An arginine on a loop, with a second arginine right beside it, marks this site on a PAAR motif-containing protein from Paludibacterium. The binder is a nanobody. Every structure and outcome here reflects a computer model's view of the interface, not a laboratory measurement.

Target sequence: MTTAQPYYLATIGSRTRRGGTVVTASSGMELIARVGDKVRYPDGSETEIVSGAGSLLLIAGRPAAIVGSELANGDRIVTTTQTSCAVMPEGKRAVGFLDPAYLGH

Starting nanobody: QVKLEESGGGLVQAGGSLRLSCAASGSTSSIRSLGWFRQAPGKEREFVADINWDDGSTYYADSVKGRFTIYRDNYKNTVYLQMNSLKPEDTAVYYCNAETKEFVEEYWGQGTQVTVSS

In silico complex, binder last:
């Protein structure tokens, strides 16, 4: 019983399921994170965002991070600090959506 | 849709142990991971531990490493949180949480109270 939902872009300040916080974003972009940006945990360790919007939105050649993006350690982004910008994956043409193997091509 | 039913909470003295259970029902084949969060009065809900549904890998918050163990009973679609060496700081409502493989949806249980007296 899942209805279609928007997936909001993740930002600096986005939180993860295991208690991390997104701490980097695109150079020249305000707060929007991308695949490759970093998450920091309270113990000082870091990981990186490995999946995002796929071909639906690239920012300087890297997929935008979204609520639902996976991290290299198996964690996942669960919140964002904004509700204005989202992607909607429609149909089976959402190339690379939430796919860690998608590199922007 | 996934339904989660927690049990096992209660009152225990410091140094004691409790085991929480979370039984999943409904579309359980859609689960990516199942885990536990807790919320003490006046604090934000915080991650405690989770287990990956497919490969069984586990992850723990620093505050509970070495004291809590999460594990799964494959026959009952149930995840357990064994809590040992409990401290008053562990007092909270403990919530079971499931996330799904597609569309990254979350489901929450109703919560079970754990109170650790000193």
């Amino acid at each position: 019983m899942t209805t279609a939902q928007p997936y909001y872009l993740a930002t600096i300040g986005s939180r993860t399921r295991r208690g991390g916080t997104v701490v980097t974003a695109s150079s020249g972009m305000e707060l929007i994170a991308r695949v490759g940006d970093k998450v920091r945990y309270p113990d000082g360790s870091e990981t990186e965002i490995v999946s995002g919007a796929g071909s639906l939105l690239l920012i300087a050649g890297r997929p935008a991070a979204i609520v639902g993006s996976e991290l290299a350690n198996g964690d996942r982004i669960v919140t964002t600090t904004q509700t204005s910008c989202a992607v909607m994956p429609e149909g089976k043409r959402a190339v690379g959506f939430l796919d860690p193997a998608y590199l922007g091509h | 849709q996934v339904k989660l039913e927690e049990s096992g909470g209660g009152l225990v003295q410091a140094g004691g142990s409790l085991r929480l259970s979370c039984a999943a029902s409904g579309s359980t084949s859609s689960i990516r991971s199942l885990g536990w969060f807790r919320q003490a009065p006046g604090k934000e809900r915080e991650f405690v531990a989770d287990i990956n549904w497919d490969d069984g890998s586990t992850y723990y918050a620093d505050s509970v490493k070495g004291r809590f163990t999460i594990y799964r009973d494959n026959y009952k679609n149930t995840v357990y949180l064994q809590m040992n060496s409990l401290k008053p700081e562990d007092t909270a409502v403990y919530y079971c949480n499931a996330e799904t493989k597609e569309f990254v949806e979350e489901y929450w249980g109703q919560g079970t109270q754990v109170t650790v007296s000193s």

Numbering runs sequentially along each chain, not by an antibody scheme. The loop arginines are target R17 and R18, and target R76 lies on a strand. Every swap is in the binder, and each variant is built from and compared with the best design so far.

What is the verdict on S33A, at a CDR1 serine that grazes target R17? Neutral, by prediction, so serine stays. Alanine grazes the same arginine, suggesting that the hydroxyl adds little.

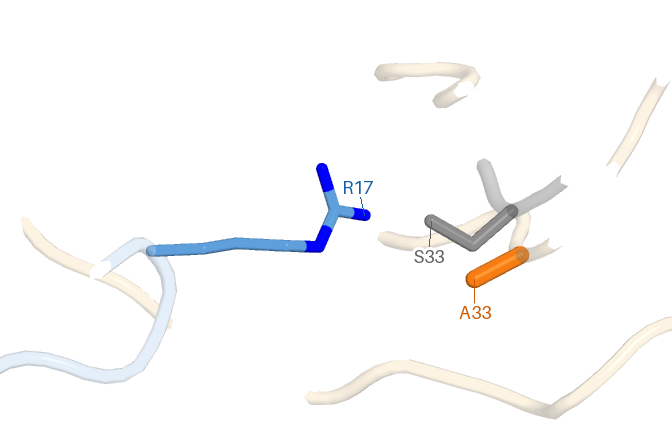
S33A beside target R17, with the old side chain gray, the new one orange and target residues blue. These views use one predicted model apiece and draw its polar contacts as dashes; the discussion ignores those that don't recur across predictions.

Binder S33 brushes target R17, D50 in CDR2 forms salt bridges with target R17 and R18, and E99 in CDR3 lies against target R17 and pairs with R76. Which way would binding move with S33L, D50N and E99A? Sharply downward, the model predicts. No reliable pose emerges, plausibly because acids facing the arginines are gone.

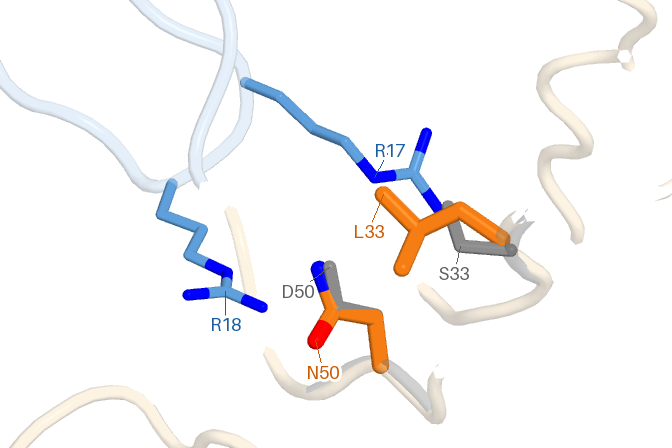
D50N and S33L, overlaid on the earlier pose near target R17 and R18.

Is binding impaired by D50H and F103R, where D50 pairs with the target's loop arginines and CDR3's F103 makes a backbone hydrogen bond to target Y7? Yes, predicted binding is badly impaired. The binder's placement becomes uncertain; losing an acid while adding a base probably suits this positive site poorly.

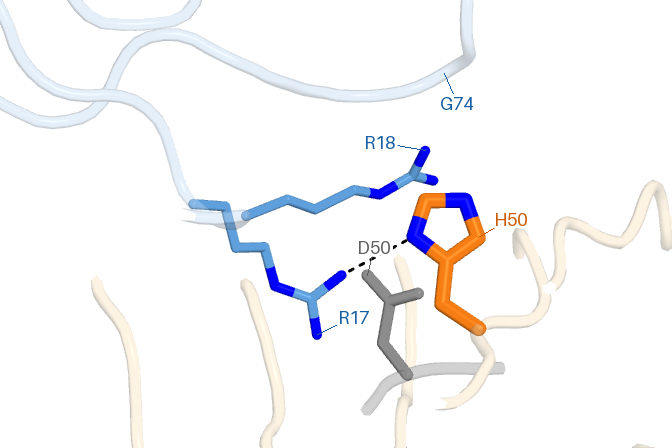
D50H with target R17, R18 and G74.

What happens to affinity with S33K and Y59L, replacing the serine near target R17 and a CDR2 tyrosine resting on target R18? Predicted affinity falls steeply. The model finds no convincing arrangement. Lysine may repel the arginines, and leucine lacks a flat ring to lay against them.

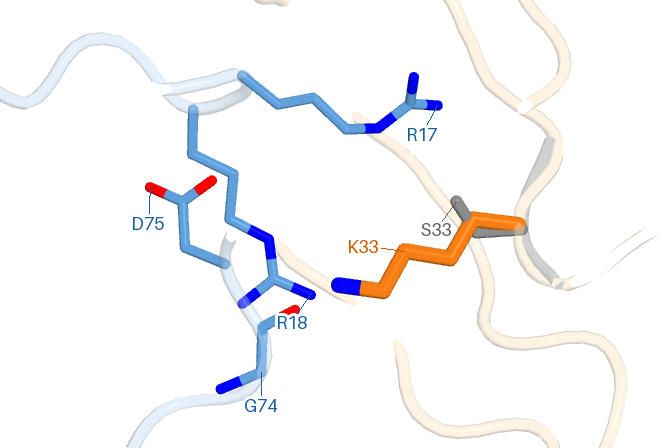
S33K, overlaid on the earlier pose among target R17, R18, G74 and D75.

Binder G35 in CDR1 just reaches target R17, which D50 holds along with R18. Are G35T and D50E beneficial, detrimental or neutral? Strongly detrimental in the prediction, with no dependable pose. Charge is preserved, so the longer acid or the added bulk at 35 may spoil the fit.

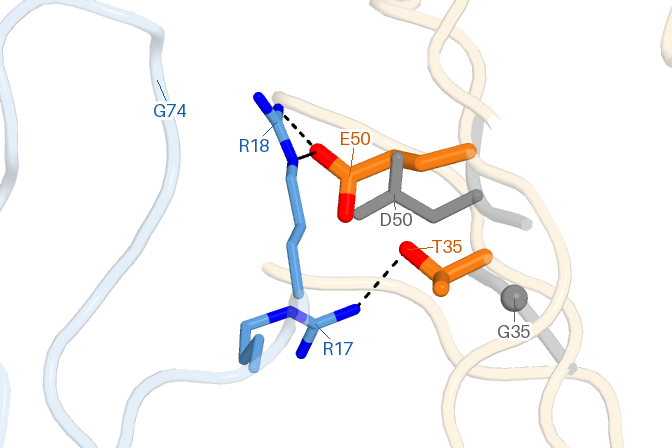
D50E and G35T with target R17, R18 and G74.

Binder Y59 leans on target R18, while E105 in CDR3 has no lasting partner. Are Y59P and E105D a help, a hindrance or neither? A predicted hindrance. The pose is unresolved, but proline removes the aromatic ring and could disturb the backbone.

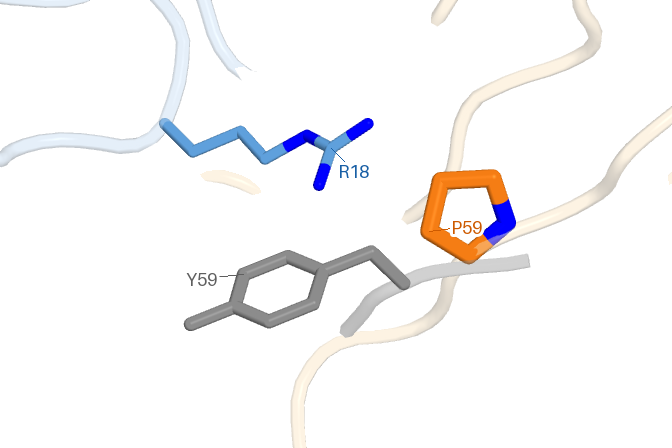
Y59P beside target R18.

What is the verdict on L34I and E105Y, where CDR1's L34 skims target R17 and E105 has no steady contact? Beneficial, the model says, and both swaps are carried forward. I34 still skims R17, Y105 brushes target T3 and Q5, and binder R32 gains a hydrogen bond to the backbone of target G74. That bond may help, though the light contacts do not reveal which swap matters.

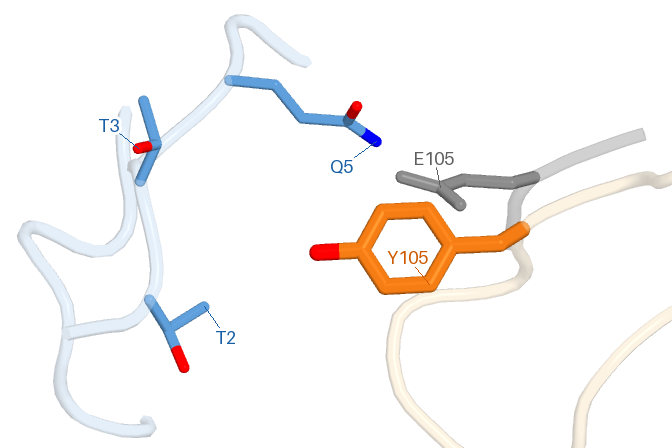
E105Y with target T2, T3 and Q5.

Binder S33 grazes target R17, D50 pairs with both loop arginines, and N97 in CDR3 hydrogen-bonds to R17. Where would S33K, D50N and N97E send binding? Far downward, by prediction. No trustworthy pose remains, suggesting that an acid at 97 cannot offset losing one at 50 and adding a lysine.

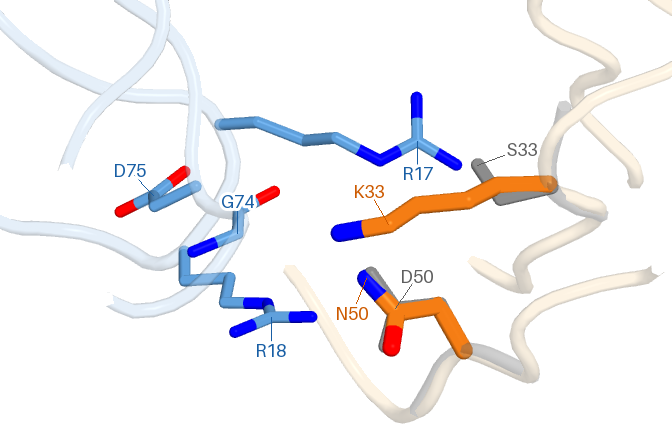
D50N and S33K, overlaid on the earlier pose near target R17, R18, G74 and D75.

Binder S33 lightly touches target R17, E99 pairs with target R76, and V104 in CDR3 sits against target G68 and R76. Do S33T, E99D and V104L impair binding? Not at all: predicted binding improves, and all three are kept. T33 and D99 now press against target R17, D99 retains the salt bridge, and L104 also reaches target Y7. Closer packing with the charge intact is the likely reason, though no single swap can be credited.

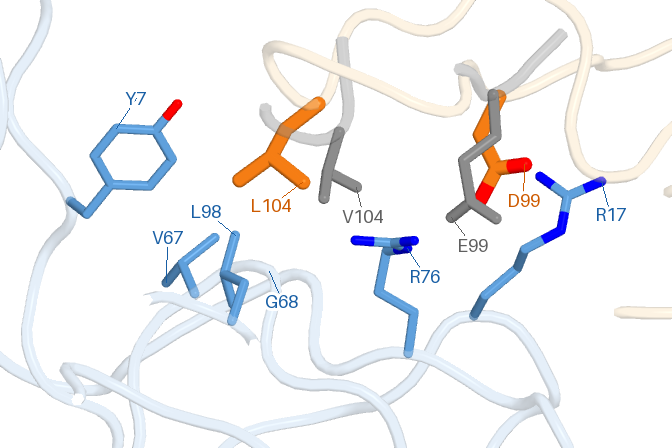
V104L and E99D with target Y7, R17, V67, G68, R76 and L98.

What happens to affinity with D99G and Y105I, where D99 meets target R17 and R76 and Y105 has no firm contact? Computed affinity drops sharply. The complex becomes uncertain, and losing the acid that pairs with R76 is a likely contributor.

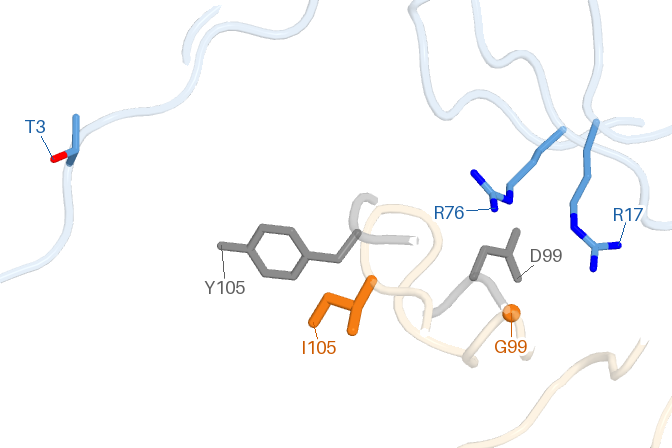
D99G and Y105I with target T3, R17 and R76.

Is T33P, at the threonine nestled against target R17, beneficial, detrimental or neutral? Very detrimental, as modelled. Proline still meets R17, and binder D99 gains a salt bridge to it, but binder R32 loses its contacts with target G74 and R76. Proline's constrained backbone may reshape CDR1.

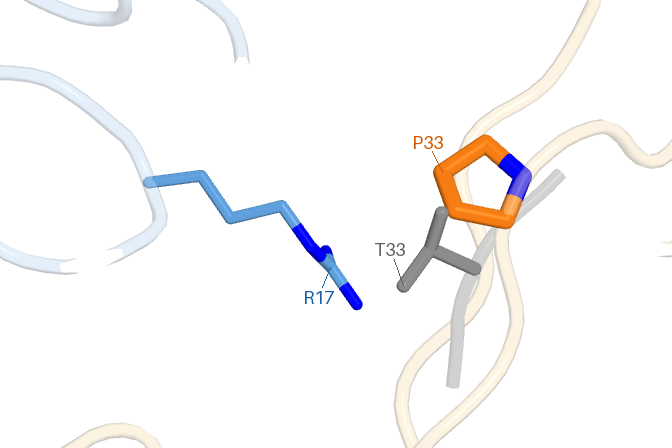
T33P beside target R17.

Binder R32 in CDR1 bonds to target G74 and rests on R76, N97 hydrogen-bonds to target R17, and F103 now only grazes target Y7. Do R32Y, N97F and F103Y help, hinder or neither? They hinder predicted binding. Y32 bonds to target E70, F97 lies against target R17, and Y103 covers target V67, G68 and R76. Yet R17 loses its hydrogen bonds to binder 97 and its salt bridge to binder D50, which may outweigh the gains, even a new pairing with binder D99.

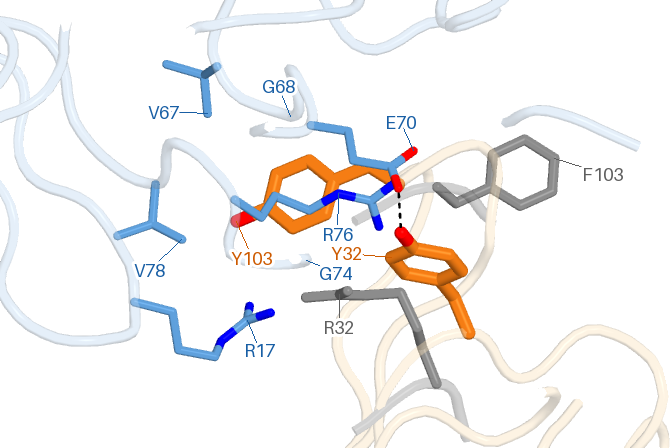
F103Y and R32Y amid target residues including R17, V67, G68, E70 and R76.

Binder R32 contacts target G74 and R76, Y59 rests on target R18, and L104 spans target Y7, G68 and R76. What is the verdict on R32Y, Y59Q and L104M? Strongly detrimental, by prediction. With no credible pose the cause is unclear, though giving up the G74 bond and the ring at 59 could both matter.

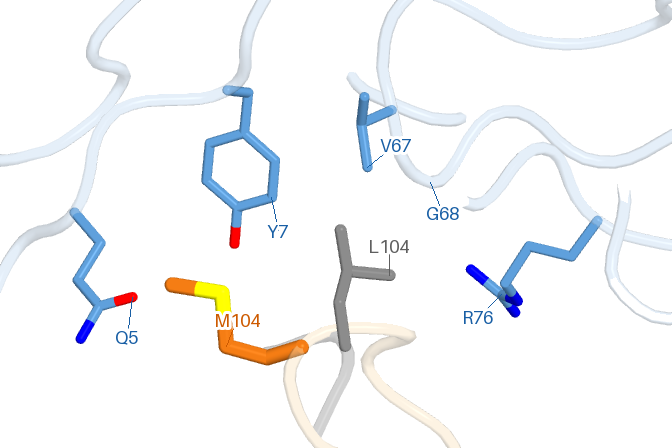
L104M, overlaid on the earlier pose near target Q5, Y7, V67, G68 and R76.

Binder R32 bonds to target G74 while sitting near the like charges of target R17 and R76; Y105 has no stable partner. Which way would R32E and Y105K move binding? Steeply downward in the model. E32 loses the bond and lies near target E70, another acid, while K105 finds no steady contact. The reversal seems to trade one repulsion for another.

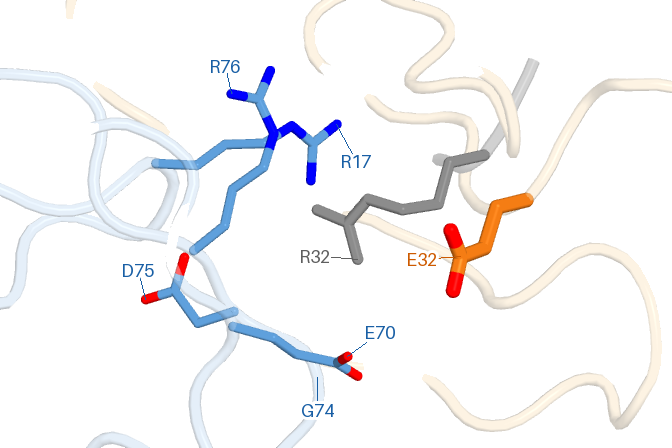
R32E with target R17, E70, G74, D75 and R76.

Is binding impaired by F103P, at the phenylalanine that skims target Y7? No, predicted binding is enhanced, and the swap is kept. P103 settles against target Y7, G68 and L98. Nearby, binder T100 gains a backbone hydrogen bond to target R76, L104 meets target V67, and Y105 bonds to target Q5. Proline probably holds CDR3 in a shape that fits this surface.

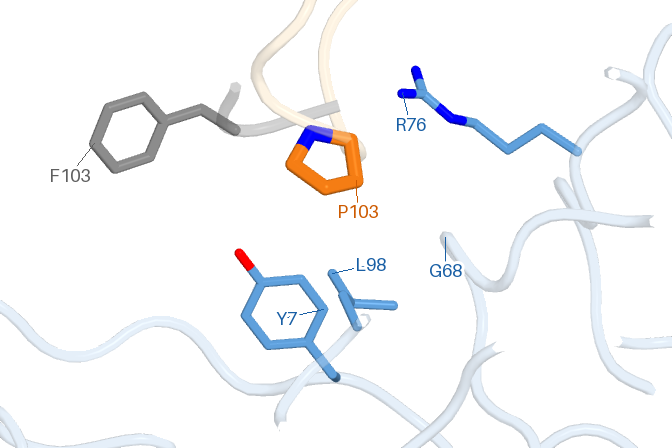
F103P with target Y7, G68, R76 and L98, the old binder overlaid on the new pose.

What happens to affinity with Y59K and D99N, replacing the ring on target R18 and the acid paired with target R76? Expected affinity falls a long way, and the pose is no longer dependable. Both swaps make the binder more positive opposite arginines, which probably costs attraction.

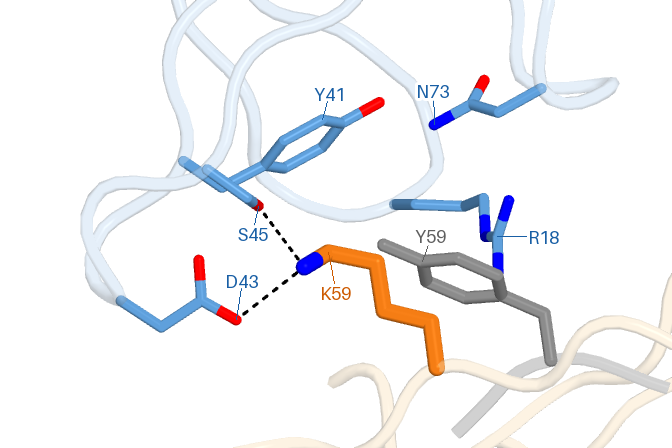
Y59K with target R18, Y41, D43, S45 and N73.

Is G35F, at the glycine just within reach of target R17, beneficial, detrimental or neutral? Heavily detrimental, the model predicts. F35 presses on R17 and binder E106 pairs with it, but the arginine loses its salt bridge to binder D50 and its backbone hydrogen bond with binder N97. The ring appears to crowd it out of position.

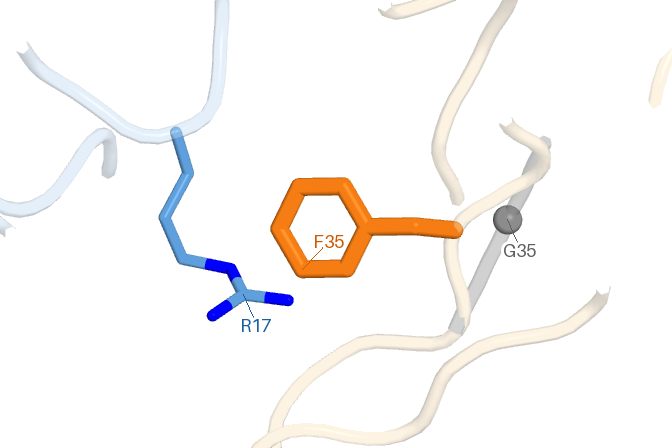
G35F beside target R17.

Binder I34 brushes target R17, and T100 in CDR3 makes a backbone hydrogen bond to target R76. Are I34L and T100I a help, a hindrance or neither? A large predicted hindrance. Both contacts survive and binder L104 gains packing against target G68 and R76, but P103 leaves target Y7 and L98. CDR3 may have shifted; the swapped residues' own contacts do not explain the loss.

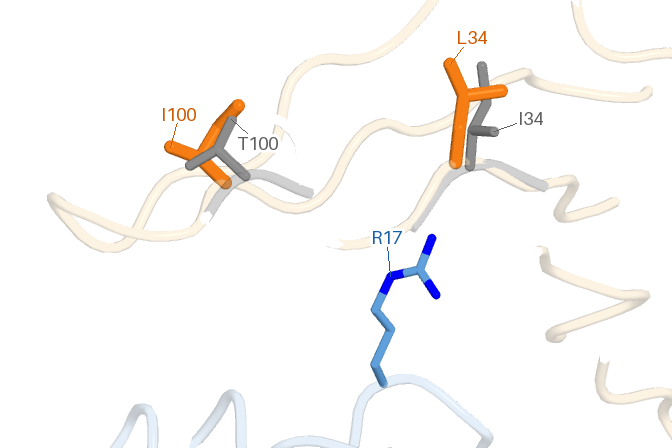
T100I and I34L with target R17.

The best design overall carries S33T, L34I, E99D, F103P, V104L and E105Y. It is predicted to bind far better than the start, with a confidently modelled interface.

Final nanobody: QVKLEESGGGLVQAGGSLRLSCAASGSTSSIRTIGWFRQAPGKEREFVADINWDDGSTYYADSVKGRFTIYRDNYKNTVYLQMNSLKPEDTAVYYCNADTKEPLYEYWGQGTQVTVSS

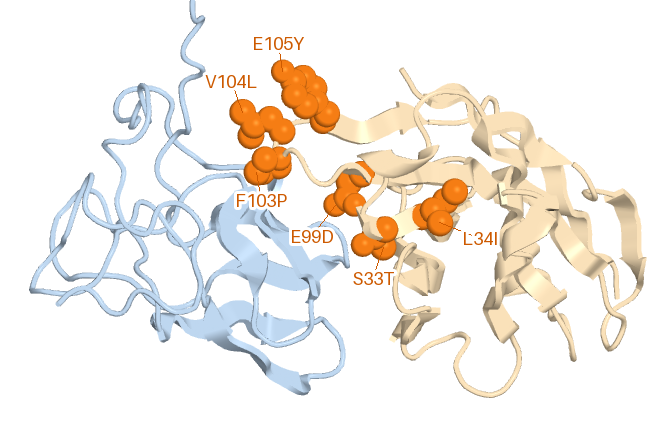
The whole final complex, with the target pale blue, the binder pale orange and side chains that differ from the start as orange spheres.

The predictions favor a binder that meets the target's arginines with well-placed acids: D50 for target R17 and R18, and D99 for target R76. Around R17 they favor a hydrogen-bonding N97, a compact T33 and the room left by G35. Binder aromatics flank the arginines, with Y59 on R18 and the untested framework residues F37 and F47 on R17 and R18 respectively.

They also favor keeping binder R32, which bonds to target G74 despite the positive charges nearby. In CDR3, proline at 103 and leucine at 104 suit the patch around target Y7, while Y105, which arrives together with I34, reaches target Q5.

The clearest things to avoid are proline at binder 33 and a bulky ring at 35. Variants that remove the acid at 50 or 99, or replace R32, Y59 or N97, also fare poorly in the predictions, though always alongside other swaps.